# Editing a nanobody against a DsrE family protein

The target, a DsrE family protein from Bacillota: MEKSNRLYILWTNADILTADKMVMMYATNSMLNQWWEEVTVIIWGATAKLVAENDLIQTKIKIAQHAGVHFSACKACVDQLGVTDKIAELGIEVMYWGEGLTNLL

The starting nanobody: DVQLVESGGGSVQAGGSLRLSCAASGRISDLATAAWFRQAPGKEREFVVAILPAFDYSSYADSVKGRFTISVDNAKDTVYLQMNSLKPEDTAVYYCAARRFEDRPGRRYGYWGLGTQVTVSS

Co-folded model of the target and the binder:
């Protein structure tokens, strides 16, 4: 059994209800409740565009960040979608996740 | 850094009320999260409630919803926990905890008080 108290959430579904009700809600509550010592949400694929363009989702991200959730966006995704500057403005780390994600799995 | 000091604990009969205070040495508005945890003898420390002062956003453990209310007084740099309809099961040491913006993202609560005892008699 993994003994790490770190959770990584790979967020790839751009549906607003899934993002709000599953990704943001669980990540925020996990940190508030200390169910996990660390929670990282990885923004991948079309999700990067949702984050850059949707005000409700941006507000939910800020709430999660205040609860202690770490957000990181796949650099290749944000560069290809042209949203890198907006993602960075939101306080979201931008890094290459190809190898990083592979090593986590 | 931030120092947190709890007060307001004591003994009360079941059904009664208590109000806990957590005084911060710095500005409460600089905290990303403020929270209350509790630990009963022989048990693991458990989450009670948290508030994100910047958003007026709070989240309660199911066992205390409807009975406990967290609030913040920015002028006094104090977090309050109003506990109503107390049950013997609420007996515990209550700890104030906090997280700052400058802390590493994804990090657990880094600042804790020493706790205040709450005892609820049946």
């Amino acid at each position: 059994m993994e003994k790490s108290n770190r959770l990584y959430i790979l967020w790839t579904n751009a549906d607003i209800l899934t993002a709000d009700k599953m990704v943001m809600m669980y990540a925020t509550n996990s940190m508030l409740n200390q169910w996990w010592e660390e929670v990282t949400v990885i923004i991948w694929g079309a999700t990067a565009k949702l984050v850059a363009e949707n005000d409700l989702i941006q507000t939910k991200i800020k709430i999660a960040q205040h609860a202690g959730v770490h957000f990181s966006a796949c650099k290749a995704c944000v560069d290809q979608l042209g949203v890198t500057d907006k993602i960075a403005e939101l306080g979201i780390e931008v890094m290459y996740w190809g190898e990083g994600l592979t090593n986590l799995l | 850094d931030v120092q947190l000091v709890e007060s307001g604990g004591g003994s009360v009969q079941a059904g009664g009320s208590l109000r806990l205070s957590c005084a911060a040495s710095g500005r409460i508005s600089d905290l990303a999260t403020a929270a209350w945890f509790r630990q009963a003898p022989g048990k693991e420390r458990e989450f009670v409630v948290a508030i994100l002062p910047a958003f007026d956003y709070s989240s309660y453990a199911d066992s205390v919803k409807g009975r406990f209310t967290i609030s913040v007084d920015n002028a006094k740099d104090t977090v309050y926990l109003q506990m109503n309809s107390l049950k013997p099961e609420d007996t515990a040491v209550y700890y104030c905890a906090a997280r700052r913006f400058e802390d590493r993202p994804g990090r657990r609560y880094g600042y804790w008080g020493l706790g205040t005892q709450v005892t609820v008699s049946s």

The site had two mainly helical stretches, one bearing target T28, N29, M31, L32 and N33, the other K62, I63, H66 and A67. Beside them lay loop residues Q34, E37 and G68. The nanobody covered the helices largely with CDR2, while CDR3 reached the loops and framework F37 and F47 lay around target L32 to Q34.

Both chains are numbered sequentially, without an antibody scheme. Every edit was made in the nanobody, on the best design so far, called the working design. All structures and binding effects here are computed estimates, untested by experiment.

## T33A and R99K

T33 in CDR1 hydrogen-bonded to the backbone of target H66. R99 in CDR3 bonded to the backbone of target A67 and lay against G68. Replacing both brought no predicted change in binding, and neither edit was kept. Alanine lost the threonine's bond, while lysine reached the backbones of target M31 and A67, which may have compensated.

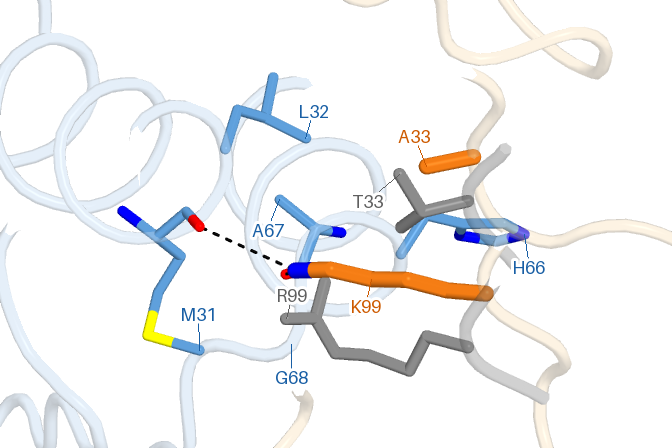
R99K and T33A near target M31, L32 and H66 to G68, with old side chains gray, new ones orange and target residues blue. Each close-up shows one of several predicted models, with close polar atoms joined by dashes; some don't hold up in repeat predictions, and the text doesn't count them.

## A54I and F55Y

In CDR2, A54 only grazed target H66, whereas F55 rested on K62, I63 and H66. Predicted affinity stayed level with the working design, which was retained. Isoleucine added no real contact. Tyrosine gained a hydrogen bond to target H66 but lost touch with K62, apparently an even exchange.

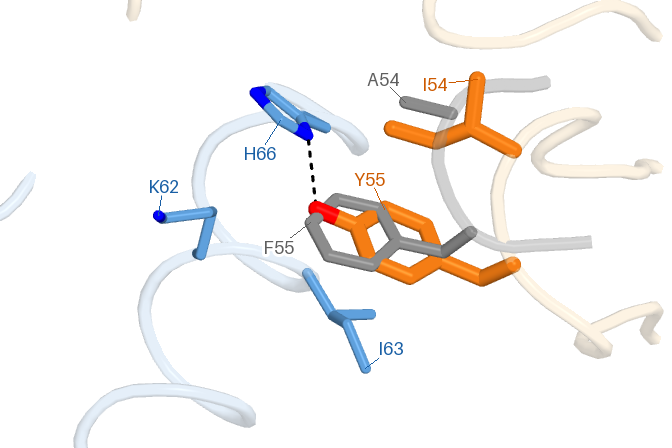
F55Y and A54I beside target K62, I63 and H66.

## F101L and G106P

In CDR3, F101 lay against target H66, and G106 made a backbone hydrogen bond with target G68. The variant's modeled binding paralleled the working design's, and it was set aside. Leucine still met H66. Proline, which has no backbone NH, lost the glycine's bond and found no steady partner, though new bonds from nanobody Y57 and S59 may have offset this.

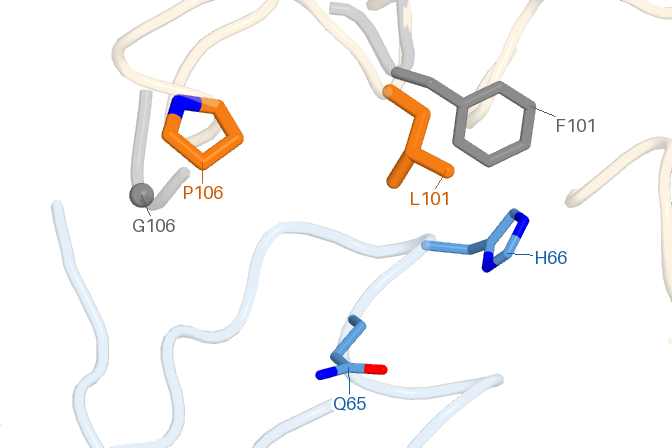
G106P and F101L near target Q65 and H66, with the old binder overlaid on the new pose.

## S59E and G106R

S59 in CDR2 brushed target N29 and L32, and G106 held its bond to G68. These edits left predicted binding unchanged and were not adopted. Glutamate reached target N29, but arginine gave up the backbone bond and hardly met E37. An opposite charge nearby did not guarantee a salt bridge.

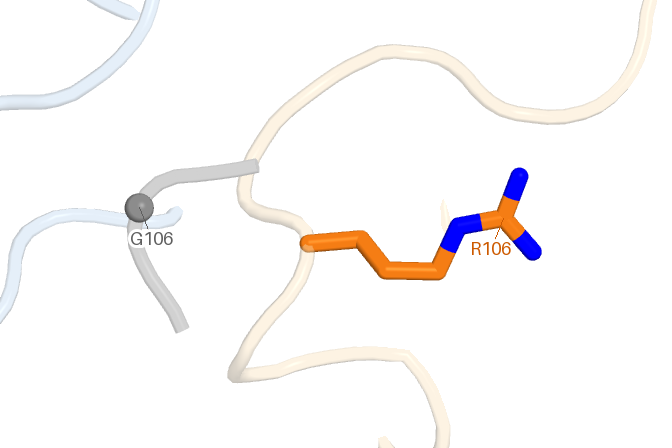
G106R, with the old binder overlaid on the new pose and no target residue close enough to draw.

## R107Y

R107 in CDR3 only skirted target M31, E37 and G68. With tyrosine there, computed affinity did not depart from the working design's, so arginine stayed. The ring skirted the same residues, suggesting that this side chain contributed little in this pose.

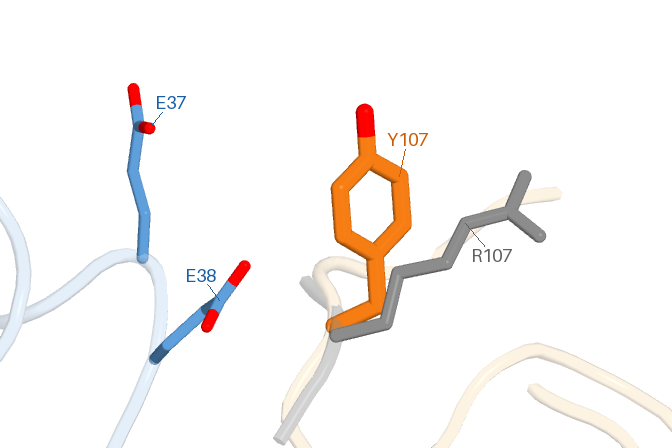
R107Y near target E37 and E38.

## R99Q and Y109K

R99 engaged target A67 and G68, while Y109 in CDR3 lay over target L32 and Q34 and bonded to the L32 backbone. The variant was predicted to underperform the working design and was dropped. Glutamine scarcely reached A67, and lysine made no lasting contact. Both positions lost their hold, so the cost could not be assigned to either alone.

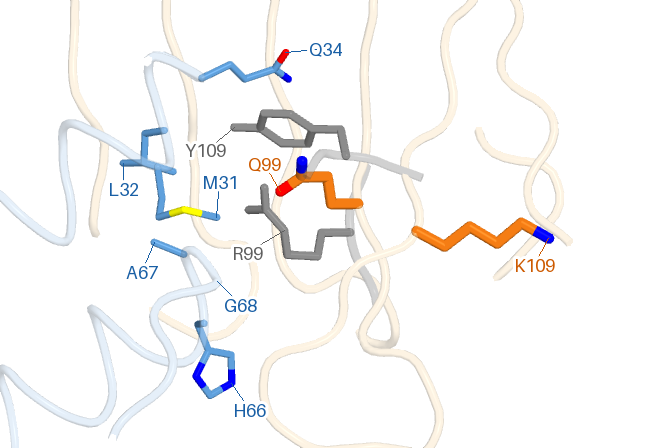
R99Q and Y109K with target M31, L32, Q34 and H66 to G68.

## L52Y

L52 in CDR2 sat against target I63, H66 and A67. Tyrosine made a worse predicted binder, and leucine remained. The ring kept those neighbors and added target L32, so broader contact was not enough. It was probably too bulky for this spot between the helices.

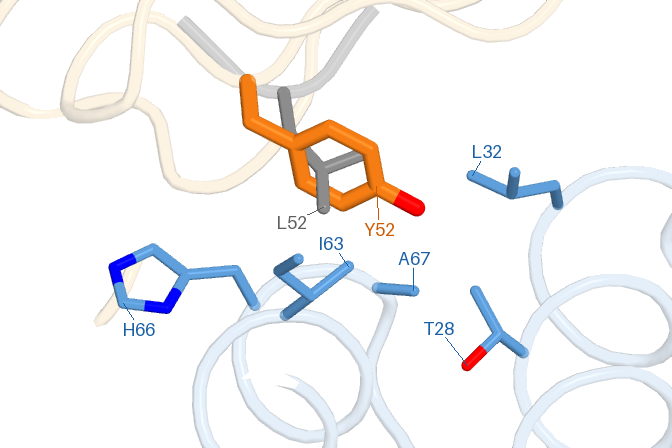
L52Y among target T28, L32, I63, H66 and A67.

## L52Y and R107G

This variant replaced the same leucine, next to target I63, H66 and A67, together with the lightly engaged R107. Predicted affinity fell far below the working design's, and the pair was discarded. The complex could not be modeled with confidence, leaving no reliable contacts to interpret. A more flexible CDR3 may have compounded the tyrosine's cost.

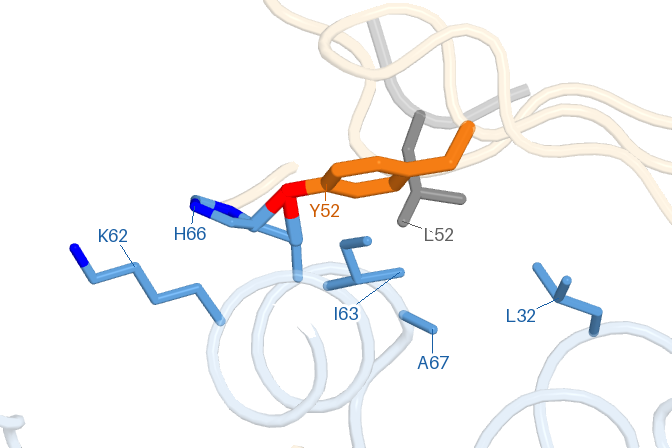
L52Y with target L32, K62, I63, H66 and A67.

## G106P

Here G106, the backbone partner of target G68, was replaced alone. The variant outperformed the working design in predicted binding and took its place. Proline nestled against target M31 and G68, and framework F47 gained contact with Q34, although R99 let go of A67 and G68.

Proline probably stiffened the loop while offering methionine a nonpolar surface. It had made no steady contact when paired with F101L, so its benefit seemed to depend on how CDR3 settled.

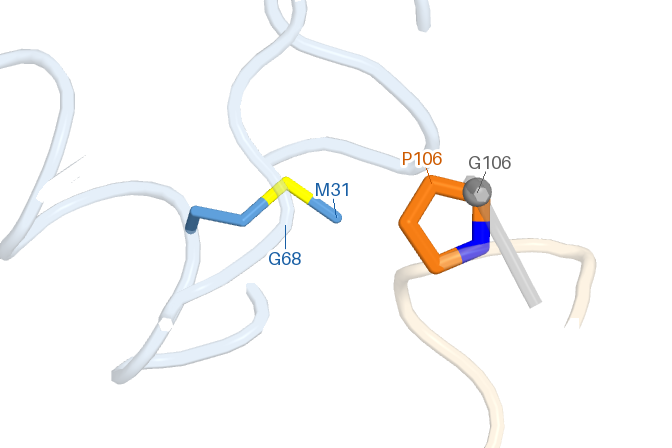
G106P beside target M31 and G68, with the old binder overlaid on the new pose.

## Y57L

Y57 in CDR2 now spanned target T28, L32 and I63 and hydrogen-bonded to N29. Leucine weakened predicted binding and was rejected. Of those partners it kept only I63, and new salt bridges from CDR3 to target E37 and E38 did not make up the difference. Tyrosine likely suited this mixed surface by combining a broad ring with a hydroxyl.

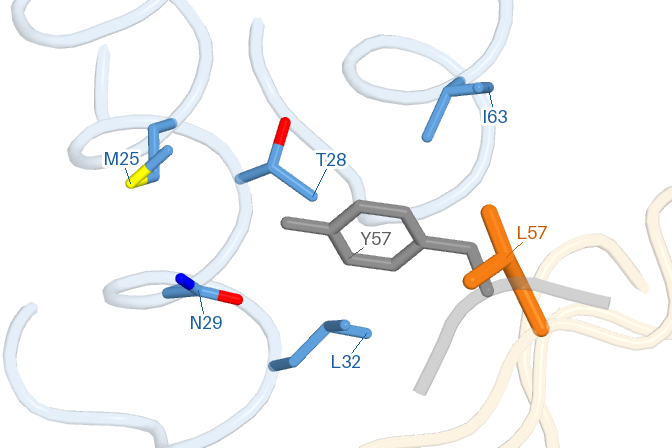
Y57L with target M25, T28, N29, L32 and I63.

## R107Y with P106 in place

In the proline design, R107 lay along target M31, Q34 and E37, with hydrogen bonds to the Q34 and W36 backbones and from its own backbone to Q34. Computed affinity held steady with tyrosine, which was not carried forward. The bond from the nanobody backbone and the E37 contact survived, suggesting that the arginine's other interactions were dispensable.

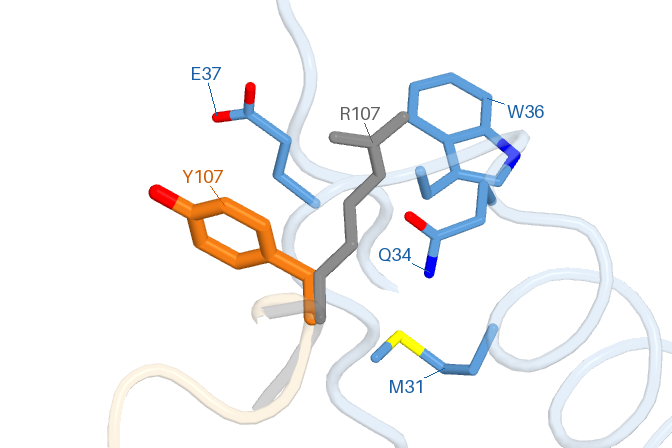
R107Y beside target M31, Q34, W36 and E37.

## L52V and R107N

L52 had been lying against target I63, H66 and A67, and R107 along the loop around target Q34. The variant's predicted binding surpassed that of the working design, and both edits were carried forward.

Valine touched target L32 and H66, while asparagine preserved the backbone bond to Q34 and the E37 contact. Nanobody F55 reached target T59, P106 reached E38, and the Y60 backbone bonded to N33, although T33 lost its bond to H66. Smaller side chains may have let the surfaces settle together, but neither edit was tested alone.

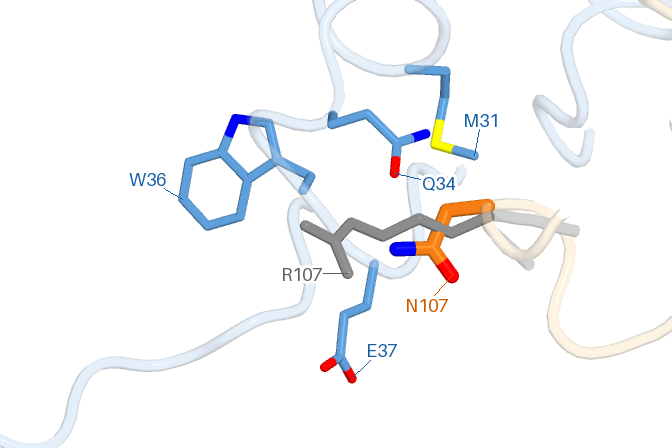
R107N beside target M31, Q34, W36 and E37.

## Y57R and Y109S

Y57 covered target T28, N29, L32 and I63, while Y109 now only brushed Q34. Replacing both gave a far worse predicted binder, and the tyrosines stayed. No trustworthy pose emerged. Losing the ring at 57 was a plausible cause, given the leucine result, but serine at 109 may have contributed.

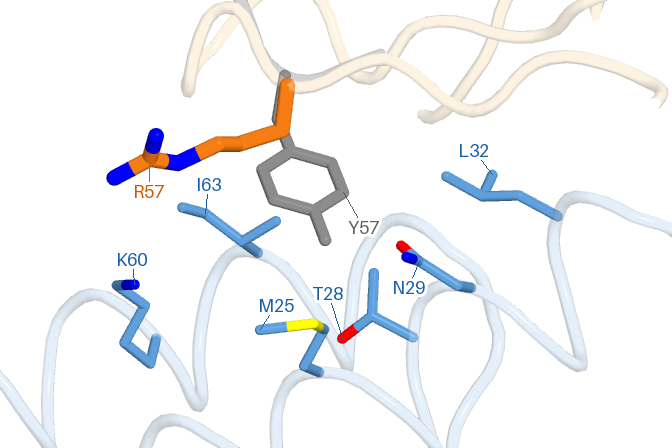
Y57R with target M25, T28, N29, L32, K60 and I63, the variant overlaid on the earlier design's pose.

## A32Q and T33S

In CDR1, A32 touched target H66, and T33 lay at the fringe of target L32, H66 and A67. Predicted affinity declined, so the pair was left behind. Glutamine added hydrogen bonds to the backbones of target Q65 and H66, and serine remained peripheral. These contacts did not explain the decline.

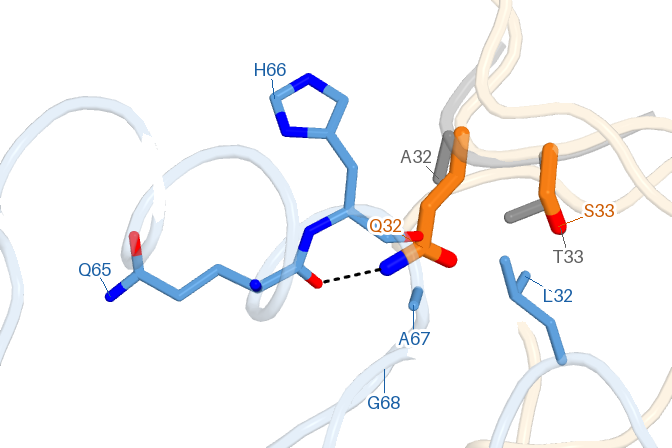
A32Q and T33S near target L32 and Q65 to G68.

## Y109E

Y109, in only faint contact with target Q34, was changed alone. The variant underperformed the working design in modeled binding and was not kept. Glutamate found no steady partner, and nanobody F47, S59 and Y60 lost contacts along target L32 to Q34. The ring may have supported that part of the interface indirectly, in a way a charged side chain could not.

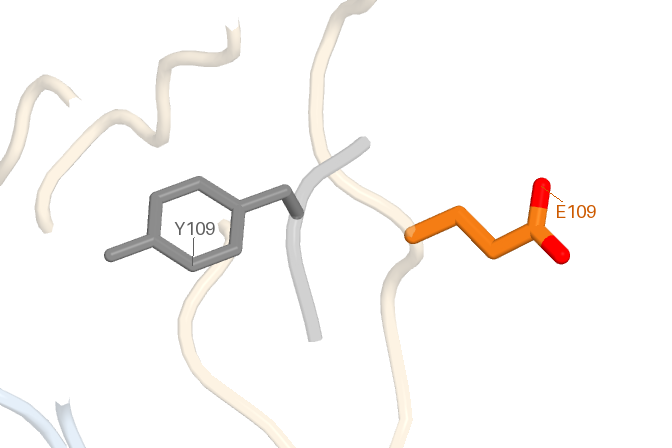
Y109E, with the old binder overlaid on the new pose and no target residue near enough to show.

## F101L and Y109F

F101 rested on target Q65 and H66, and Y109 grazed Q34. The pair produced no change in predicted binding, and the working design stood. Leucine drew back from its partners, while nanobody T33 regained its bond to target H66. Phenylalanine grazed Q34 as before, consistent with the ring mattering more than the hydroxyl at 109.

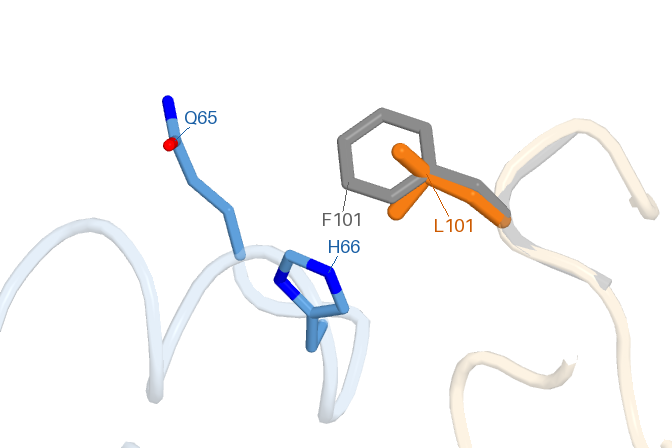
F101L beside target Q65 and H66.

## F55Y

F55 lay across target T59, K62, I63 and H66. With tyrosine, expected affinity matched the working design's, and phenylalanine was retained. The new ring covered the same residues and its hydroxyl formed no bond, so either aromatic appeared to serve.

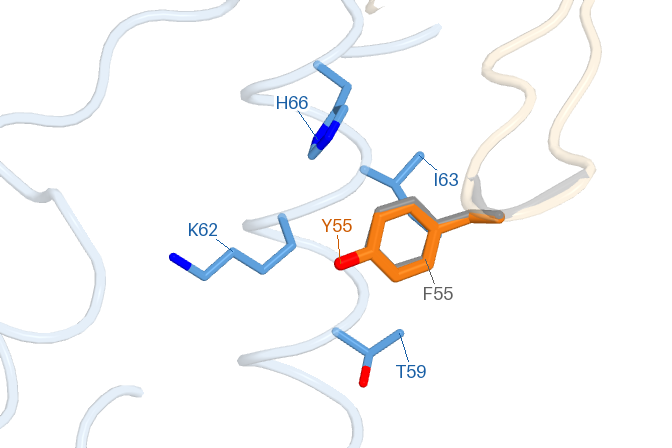
F55Y against target T59, K62, I63 and H66.

## F55L and F101H

Both phenylalanines bordered target H66, with F55 extending to T59 and F101 to Q65. The variant's predicted binding fell short of the working design's, and it was discarded. Leucine no longer reached T59, histidine no longer reached Q65, and nanobody V52 and S59 lost target L32. Reduced nonpolar coverage was a likely cause, though the edits were not separated.

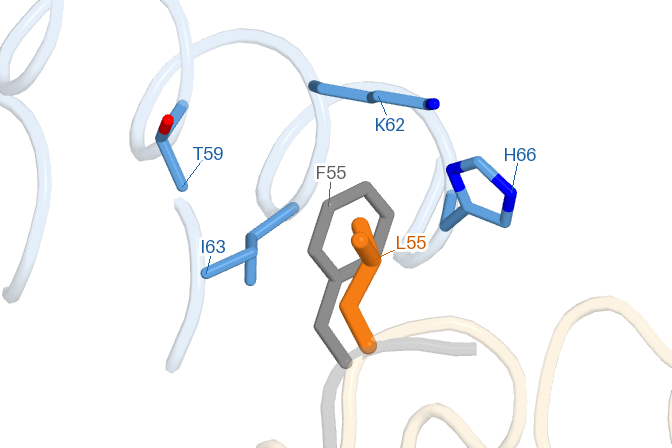
F55L against target T59, K62, I63 and H66.

## V52M and R99K

V52 touched target L32 and H66, and R99 bonded to the H66 backbone. The result was a far worse predicted binder, and neither edit was kept. Methionine also reached target A67, and lysine bonded to the A67 backbone instead. Meanwhile nanobody F47, F55 and Y60 lost their links to target Q34, T59 and N33, respectively. Lysine had been tolerated earlier alongside T33A, so crowding at 52 was the likelier cause, though it was not isolated.

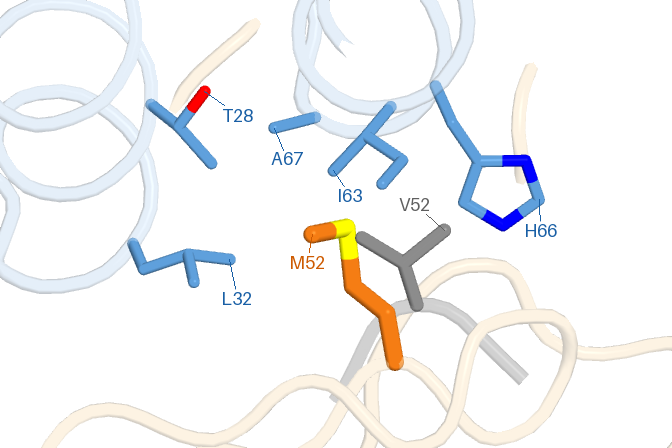
V52M among target T28, L32, I63, H66 and A67.

## The resulting design

The best design overall carried L52V, G106P and R107N. It was predicted to bind far better than the starting nanobody, with a confidently modeled interface.

Its sequence: DVQLVESGGGSVQAGGSLRLSCAASGRISDLATAAWFRQAPGKEREFVVAIVPAFDYSSYADSVKGRFTISVDNAKDTVYLQMNSLKPEDTAVYYCAARRFEDRPPNRYGYWGLGTQVTVSS

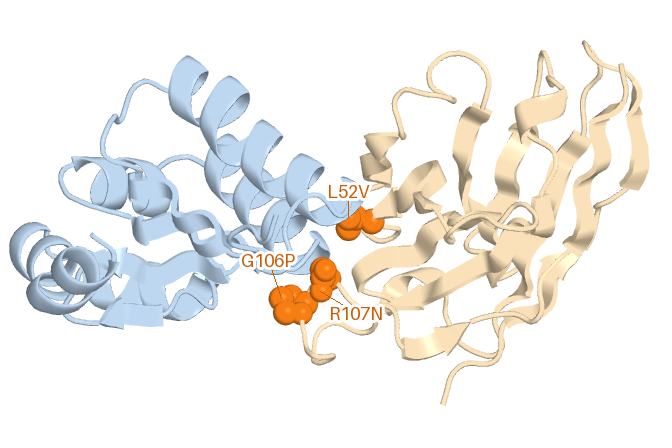
The final complex, with the target pale blue, the nanobody pale orange and side chains that differ from the start as orange spheres.

## What this target wants from a binder

The predictions favor nonpolar coverage of target L32, I63 and H66, edged with hydrogen bonds. CDR2 supplies much of it through a compact aliphatic residue at 52, phenylalanine or tyrosine at 55, and tyrosine at 57, whose hydroxyl reaches target N29. Nanobody F37, F47, A50, S59 and Y60 line target L32 to Q34, while A32, R99 and F101 flank H66.

In CDR3, the models favor proline at 106 against target M31 and G68. Position 107 accepts arginine, tyrosine or asparagine, apparently because its backbone makes the persistent bond to target Q34. An aromatic ring is preferred at 109, even when it makes little direct contact.

The predictions argue against bulk at 52, loss of the ring at 57 and charge at 109, and more tentatively against a non-aromatic residue at 55. Extra hydrogen bonds or salt bridges did not reliably improve predicted binding, and preserving the fit across both helices appeared to matter more.